A phenylalanine set among charged side chains marks the strand-rich site on this target, a DUF1499 domain-containing protein from Oscillospiraceae.

Target sequence: MACERQLDFYLPVPVMDVFNYVASQKEIYKMKLAAVDRANFKVFFKHRANMLTWGEHITISFYDPQDGGCRIIVESKPAMATTLIDYGKNAENCNSVRQFILSSFNQPLNGQVR

Starting minibinder, 88 residues: SRRLNVRMTYRGTPFDVELDFEPEDEAEAAAEAGEPEEDRVPGYSPSVLRFAAEELYADVVRANGEPSASAAEFRAFRRFLVRSIRNA

Structure prediction before any mutation:
């Protein structure tokens, strides 16, 4: 069974502003920038292997919903396709990216502020 | 960063590759020492190349209306991508 997780969210900030900002980040928490796909508006991050996991690949995809805002899909999956147990790491990575982006643009996090 | 900017055609499907790669750090280089030589491109992380190939291939499969790729077809696409980068 695959351990991949996906998180879909929205913020009322133009897509190009959000994309360019995220693409300029060398690191989001412990996820390092790996590549930027400017043709398809995707940013790739990589979480290195540690004692619990073999590492994760994170893909952030940006979409224009045509309302002045930005729709984002974050996917985190094991770097090794055979990984069966991730100890919740892929979900944690997705939530960390969402929290980073929403906080960076002063957006609420379910009424939370950290 | 290293930039790959090419327009390619794979099995009749055109697609753009416009990727900026971050430099491979020493820890990543050590972790990837076991990757096959046919998947390596000097100056590029094999793990990041595989990751990018997975994303590009998904787009190509979707554009051709195919349900999902076999492991063999993905490997052929990955080899095609590596050759294209080497020849750019």
């Amino acid at each position: 069974m695959a351990c991949e997780r996906q998180l879909d969210f929205y913020l009322p900030v133009p897509v190009m502003d959000v994309f360019n900002y995220v693409a300029s980040q060398k690191e989001i928490y412990k996820m390092k920038l790996a590549a930027v796909d400017r043709a398809n508006f995707k940013v790739f991050f990589k979480h290195r292997a540690n004692m619990l996991t073999w590492g994760e690949h994170i893909t952030i995809s940006f979409y224009d919903p045509q309302d002045g805002g930005c729709r984002i899909i974050v996917e985190s999956k094991p770097a090794m396709a055979t990984t069966l147990i991730d100890y919740g790491k892929n979900a944690e990575n997705c939530n960390s990216v969402r929290q980073f982006i929403l906080s960076s643009f002063n957006q609420p996090l379910n009424g939370q502020v950290r | 960063s290293r930039r790959l900017n090419v327009r390619m055609t794979y099995r009749g499907t055109p697609f753009d590759v416009e990727l900026d790669f971050e430099p491979e750090d020493e820890a990543e280089a050590a972790a990837e020492a076991g990757e096959p030589e046919e998947d390596r491109v000097p100056g590029y992380s094999p793990s990041v190349l595989r990751f990018a190939a997975e994303e590009l291939y998904a787009d190509v499969v979707r554009a051709n209306g195919e349900p999902s790729a076999s492991a063999a077809e993905f490997r052929a696409f990955r080899r095609f991508l590596v050759r294209s980068i080497r020849n750019a």

Every structure and effect on binding here is a prediction model's plausible guess, not a measurement. Each step is compared with the baseline, the best design so far.

## Step 1

Q: Binder E55 forms salt bridges with target K42 and K77, touches F44 and lies near E75. What does E to R at position 55 do?

A: The rank is essentially unchanged. The variant cannot be placed reliably, so contacts do not explain why the charge reversal is tolerated.

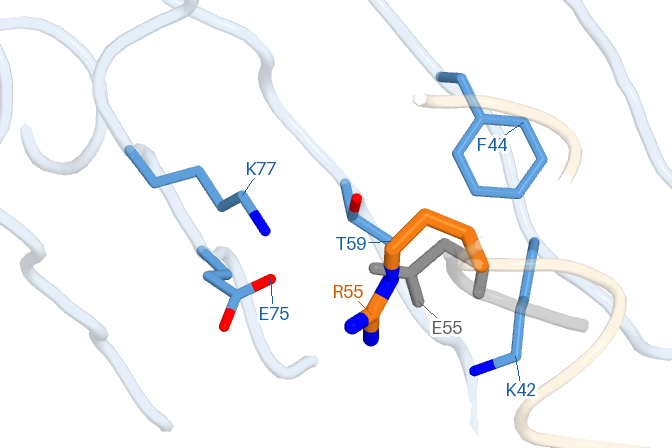
E to R at position 55, with the old side chain gray, the new one orange and target K42, F44, E75 and K77 blue. These views use one predicted model apiece and draw its polar contacts as dashes; the discussion ignores those that don't recur across predictions.

## Step 2

Q: Binder E18 rests against target R38, and their backbones are hydrogen bonded. How does E to H at position 18 fare?

A: It scores about level with the baseline. Histidine keeps both contacts and adds target A39, and the backbone bond probably accepts either side chain.

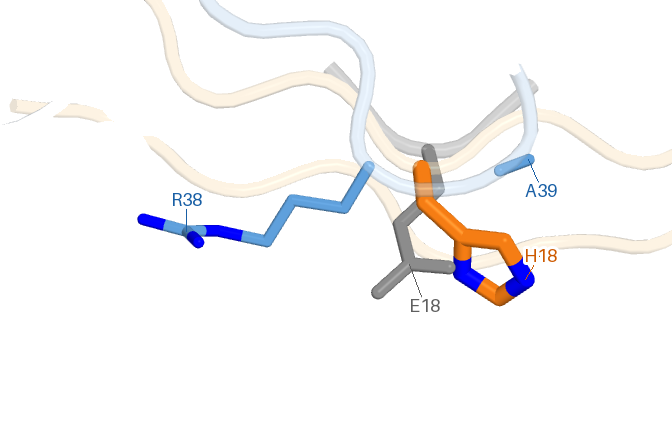
E to H at position 18, beside target R38 and A39.

## Step 3

Q: Binder L56 grazes target D37 and N40. What follows from L to F at position 56?

A: The predicted effect is neutral. The pose is too uncertain to show what the ring touches.

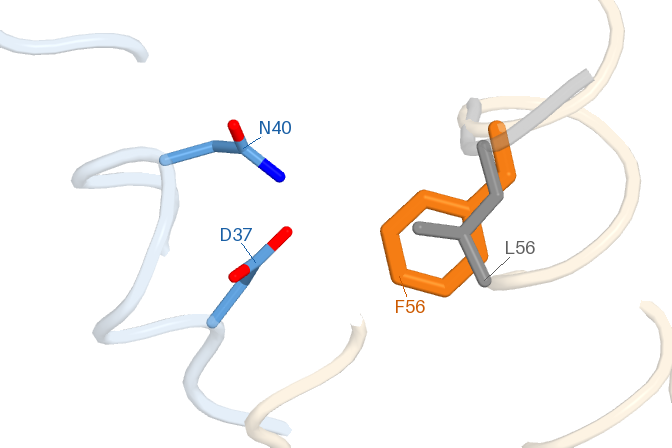
L to F at position 56, near target D37 and N40.

## Step 4

Q: Binder loop residue E22 forms a salt bridge with target K26, touches L33 and A34, and bonds to the A34 backbone. What about E to M at position 22?

A: The variant ranks lower. No dependable pose emerges, but losing the charge that pairs with K26 is a plausible cause.

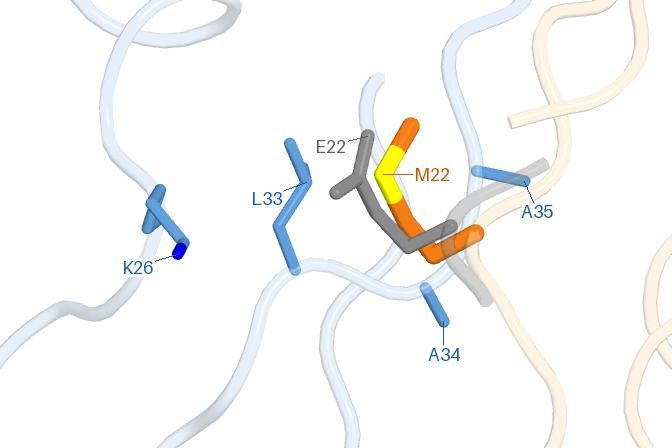
E to M at position 22, with target K26, L33 and A34.

## Step 5

Q: At the same contact with target K26, L33 and A34, how does E to W at position 22 compare?

A: It is predicted to destabilize the complex, with placement again unclear. Two different hydrophobic residues falling short suggests that this baseline prefers the acid.

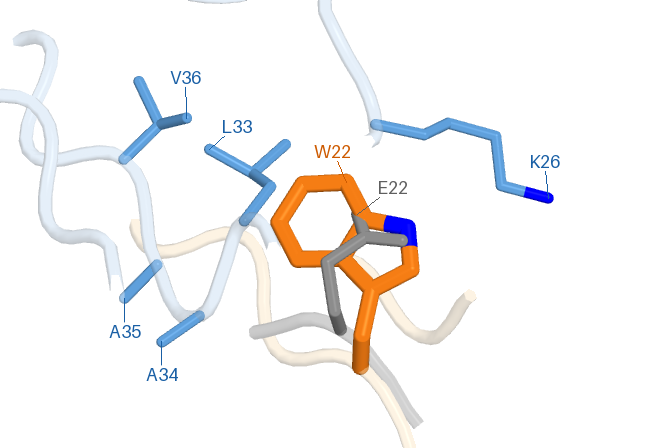
E to W at position 22, with target K26, L33, A34 and V36.

## Step 6

Q: Binder L19 touches target D37, and binder S47 hydrogen bonds to target K46. What do L to H at position 19 and S to L at position 47 do together?

A: The pair scores below the baseline, without a reliable pose. Leucine cannot make serine's side-chain hydrogen bond, though either replacement could be responsible.

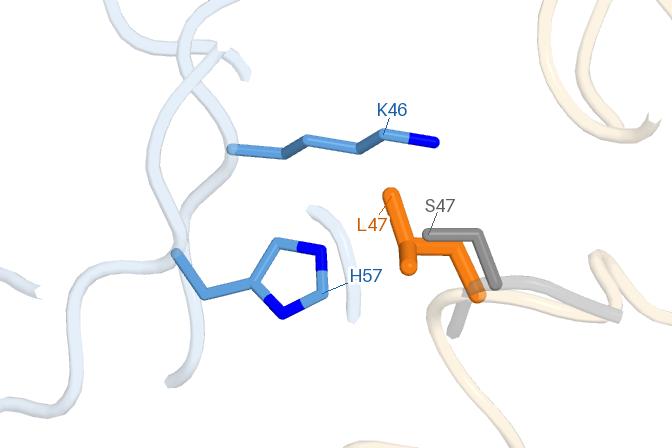
S to L at position 47, laid onto the earlier pose near target K46 and H57.

## Step 7

Q: R50, in the binder's second helix, has no lasting target contact. Does R to S at position 50 matter?

A: The rank hardly moves. Serine makes no steady contact either. Binder D16 gains contacts with target D37, R38 and A39 while binder V48 leaves target A34, perhaps an even trade.

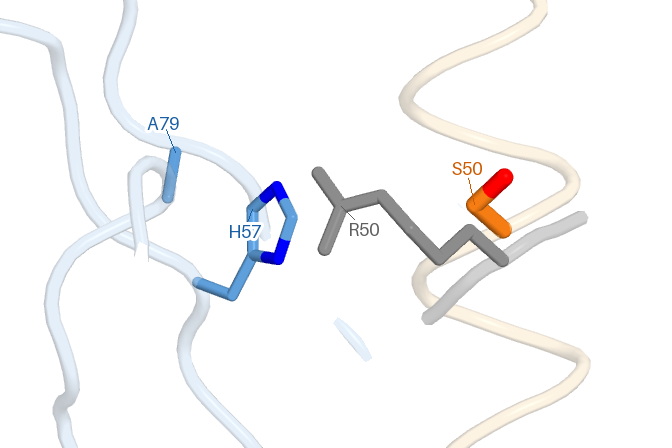
R to S at position 50, with target H57 and A79.

## Step 8

Q: Neither T13 nor V17, in the binder's second strand, steadily touches the target. What comes of T to V at position 13 with V to L at position 17?

A: The design ranks far higher, and both replacements enter the baseline. L17 reaches target D37, while V13 stays off the interface. Binder D16 gains backbone hydrogen bonds with target D37 and R38, and binder S1 bonds to target K26. The longer leucine and strand-favoring valine may seat the strand better, but their contributions cannot be separated.

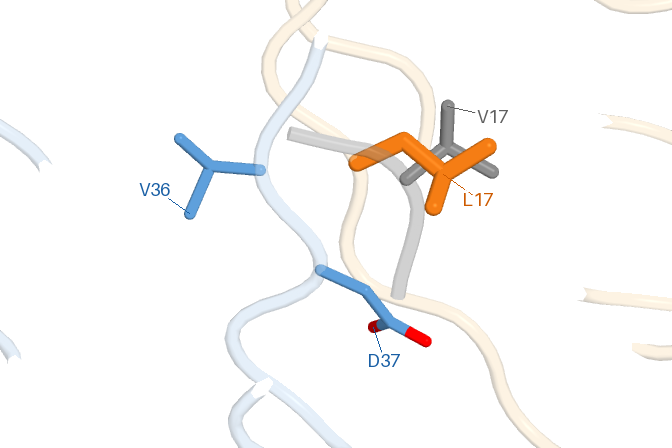
V to L at position 17, with the old binder laid onto the new pose by target V36 and D37.

## Step 9

Q: F74, in the binder's third helix, makes no steady target contact. What does F to I at position 74 bring?

A: It is predicted to stabilize the complex greatly and is carried forward. I74 also stays clear of the target, yet binder D25 gains a salt bridge with target K46 and binder S47 a hydrogen bond with target H57, while the S1 bond goes. The effect is presumably indirect, through the binder's own packing.

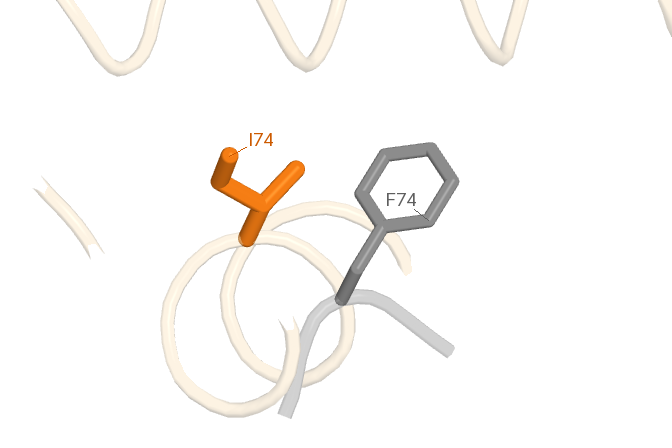
F to I at position 74, with no target residue close enough to draw.

## Step 10

Q: Binder E18 now pairs with the backbone of target V36 and forms a salt bridge with R38. How does E to G at position 18 rank?

A: Far lower. Glycine only brushes those residues, and binder D20 loses its packing against target L33 and A34. Removing the charge and making the strand more flexible probably both contribute.

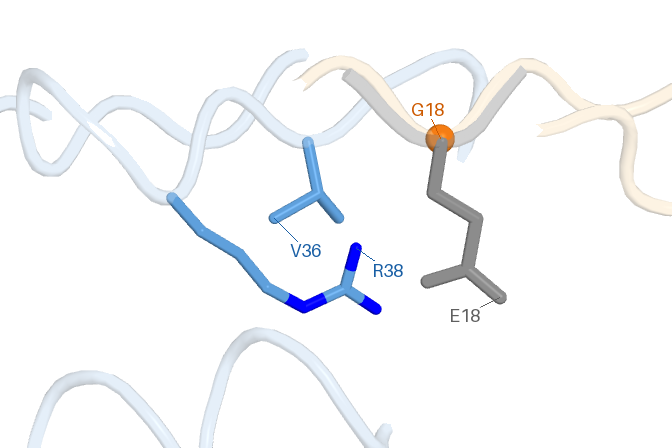
E to G at position 18, beside target V36 and R38.

## Step 11

Q: Binder F15 lightly touches target D37, A39 and N40, and binder L19 skims target A34 and A35. What about F to M at position 15 with L to F at position 19?

A: The predicted effect is strongly negative. M15 has no steady contact, F19 meets target D37, and the pose shifts. Binder E18 and D20 pair with target R38 and V36, as in the starting design, suggesting a slip into a less favorable strand alignment.

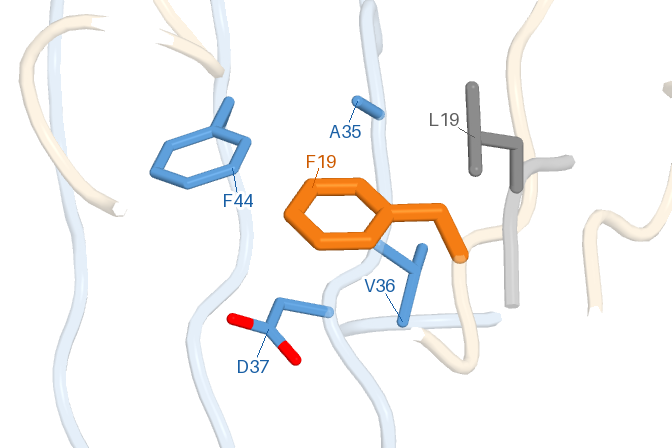
L to F at position 19, with the old binder laid onto the new pose near target A35, D37 and F44.

## Step 12

Q: Binder L17 leans on target D37. What happens with L to F at position 17?

A: It scores far below the baseline. The ring touches target A35, D37 and F44, and binder E24 pairs with target K32, but binder D20 and S47 lose contacts with target A34 and H57, respectively. The extra bulk may disturb the surrounding fit.

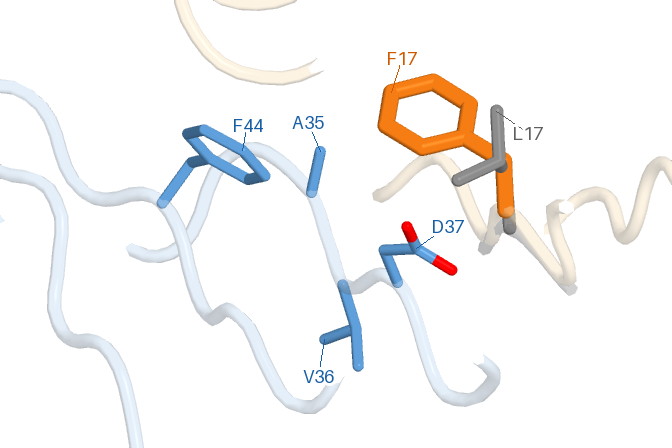
L to F at position 17, among target A35, D37 and F44.

## Step 13

Q: Binder D20 touches target L33 and A34 and bonds to the A34 backbone, while binder E22 now only grazes target K32 and L33. How do D to E at position 20 and E to L at position 22 fare?

A: Together they rank lower. E20 keeps its contacts and adds a salt bridge with target K26, and L22 touches target A34 and K46. However, binder D25, Y44 and S47 lose polar bonds to the target, which may outweigh the gains.

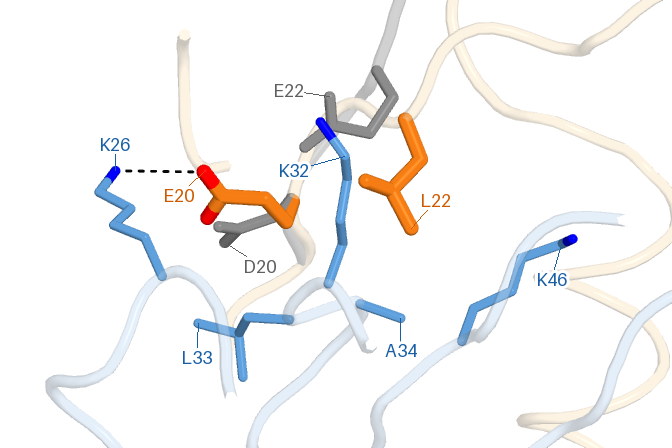
D to E at position 20 and E to L at position 22, with target K26, L33, A34 and K46.

## Step 14

Q: D59, in the binder's second helix, forms a salt bridge with target K42, touches N40 and sits near the like-charged D37. What does D to Q at position 59 do?

A: It is predicted to destabilize the complex severely. Glutamine touches N40 and K42 without the salt bridge, and binder D25 loses its bridge to target K46. Attraction to K42 apparently outweighs repulsion from D37.

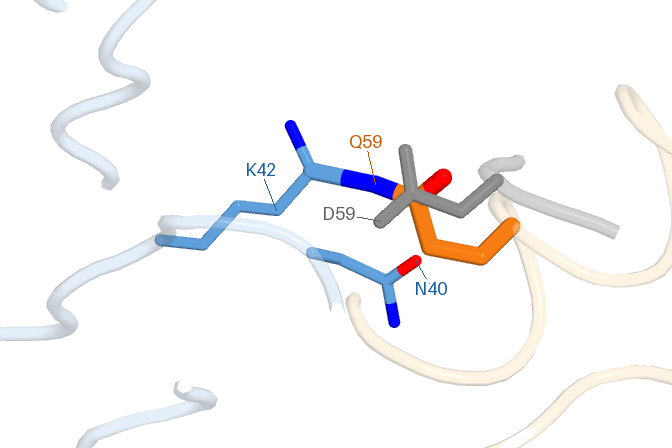
D to Q at position 59, beside target N40 and K42.

## Step 15

Q: Binder D25 forms a salt bridge with target K46, which binder loop residue S45 just reaches. What follows from D to Y at position 25 with S to A at position 45?

A: The variant ranks far lower. Y25 bonds to the backbone of target L33 and touches A34 and K46, while A45 loses contact. The missing salt bridge is a likely cost, though neither replacement is tested alone.

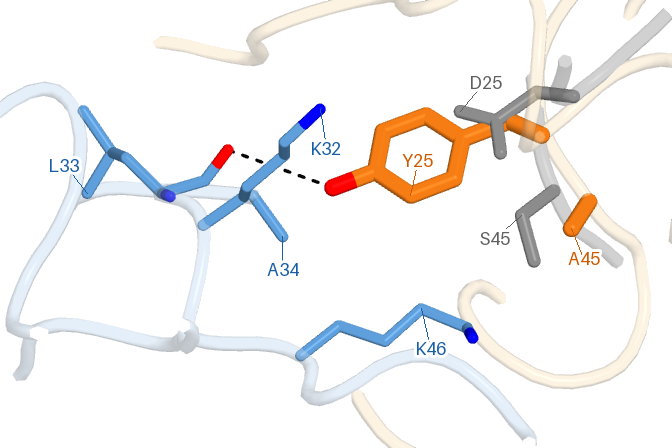
D to Y at position 25 and S to A at position 45, with target L33, A34 and K46.

## Step 16

Q: Binder F15 skims target D37, A39 and N40, while binder E55 touches target F44 and pairs with K77 near E75. How does F to M at position 15 combine with E to R at position 55?

A: The predicted effect is large and negative. The binder adopts a different pose, with R55 bridging to target D37 and M15 out of steady contact. The reversed charge may be unwelcome near K77, but it is neutral in step 1, so the newer baseline or M15 may matter.

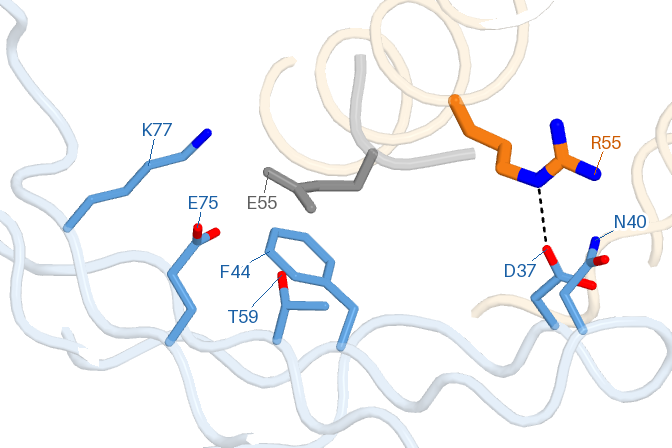
E to R at position 55, with target D37, F44, E75 and K77.

## Step 17

Q: A52, in the binder's second helix, scarcely reaches target F44. What does A to L at position 52 do?

A: It scores above the baseline and is kept. Leucine lies against target A35 and F44, probably filling hydrophobic space that alanine leaves open. Binder E18, E24 and E55 gain contacts with target R38, K32 and T59, respectively, while binder S47 and V48 lose contacts.

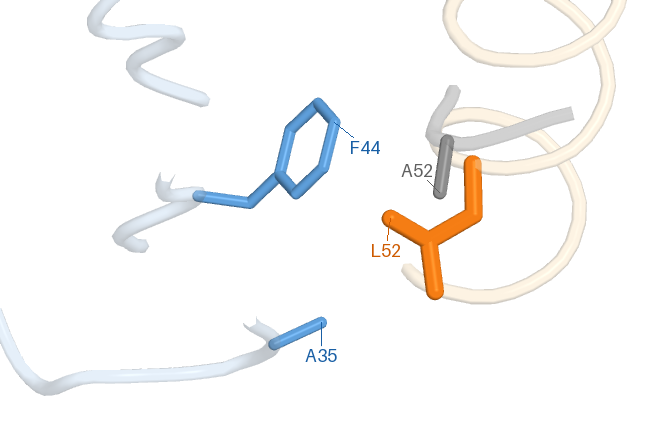
A to L at position 52, beside target A35 and F44.

## The resulting design

The best design ranks far above the start, has a confidently predicted interface, and carries V13, L17, L52 and I74.

Final sequence: SRRLNVRMTYRGVPFDLELDFEPEDEAEAAAEAGEPEEDRVPGYSPSVLRFLAEELYADVVRANGEPSASAAEIRAFRRFLVRSIRNA

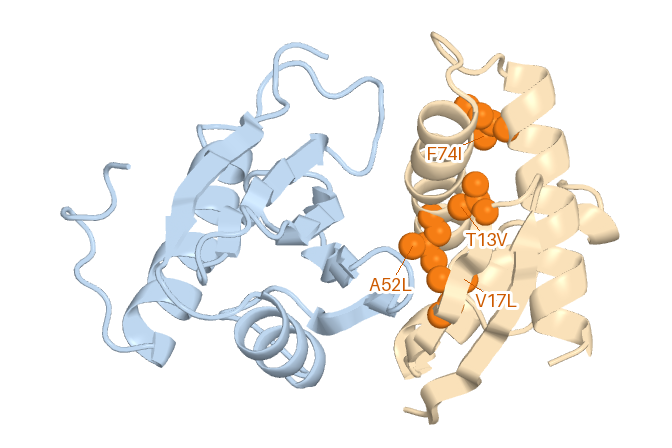
The final complex, with the target pale blue, the binder pale orange and side chains that differ from the start as orange spheres.

The predictions favor a binder strand whose D16, E18 and D20 pair with the backbone of target R38, V36 and A34, with leucine at position 17 against target D37. They also favor hydrophobic cover for target F44, supplied by binder F51, L52 and L56. Around this patch, acids at binder positions 18, 24, 25, 55 and 59 meet target R38, K32, K46, K77 and K42, respectively. Away from the interface, isoleucine is preferred to phenylalanine at position 74.

The predictions disfavor glycine at binder position 18, phenylalanine at 17 and glutamine in place of the acid at 59. Paired replacements also cast doubt on rings at positions 19 and 25, and suggest avoiding changes that shift the strand pairing or trade polar bonds for extra packing.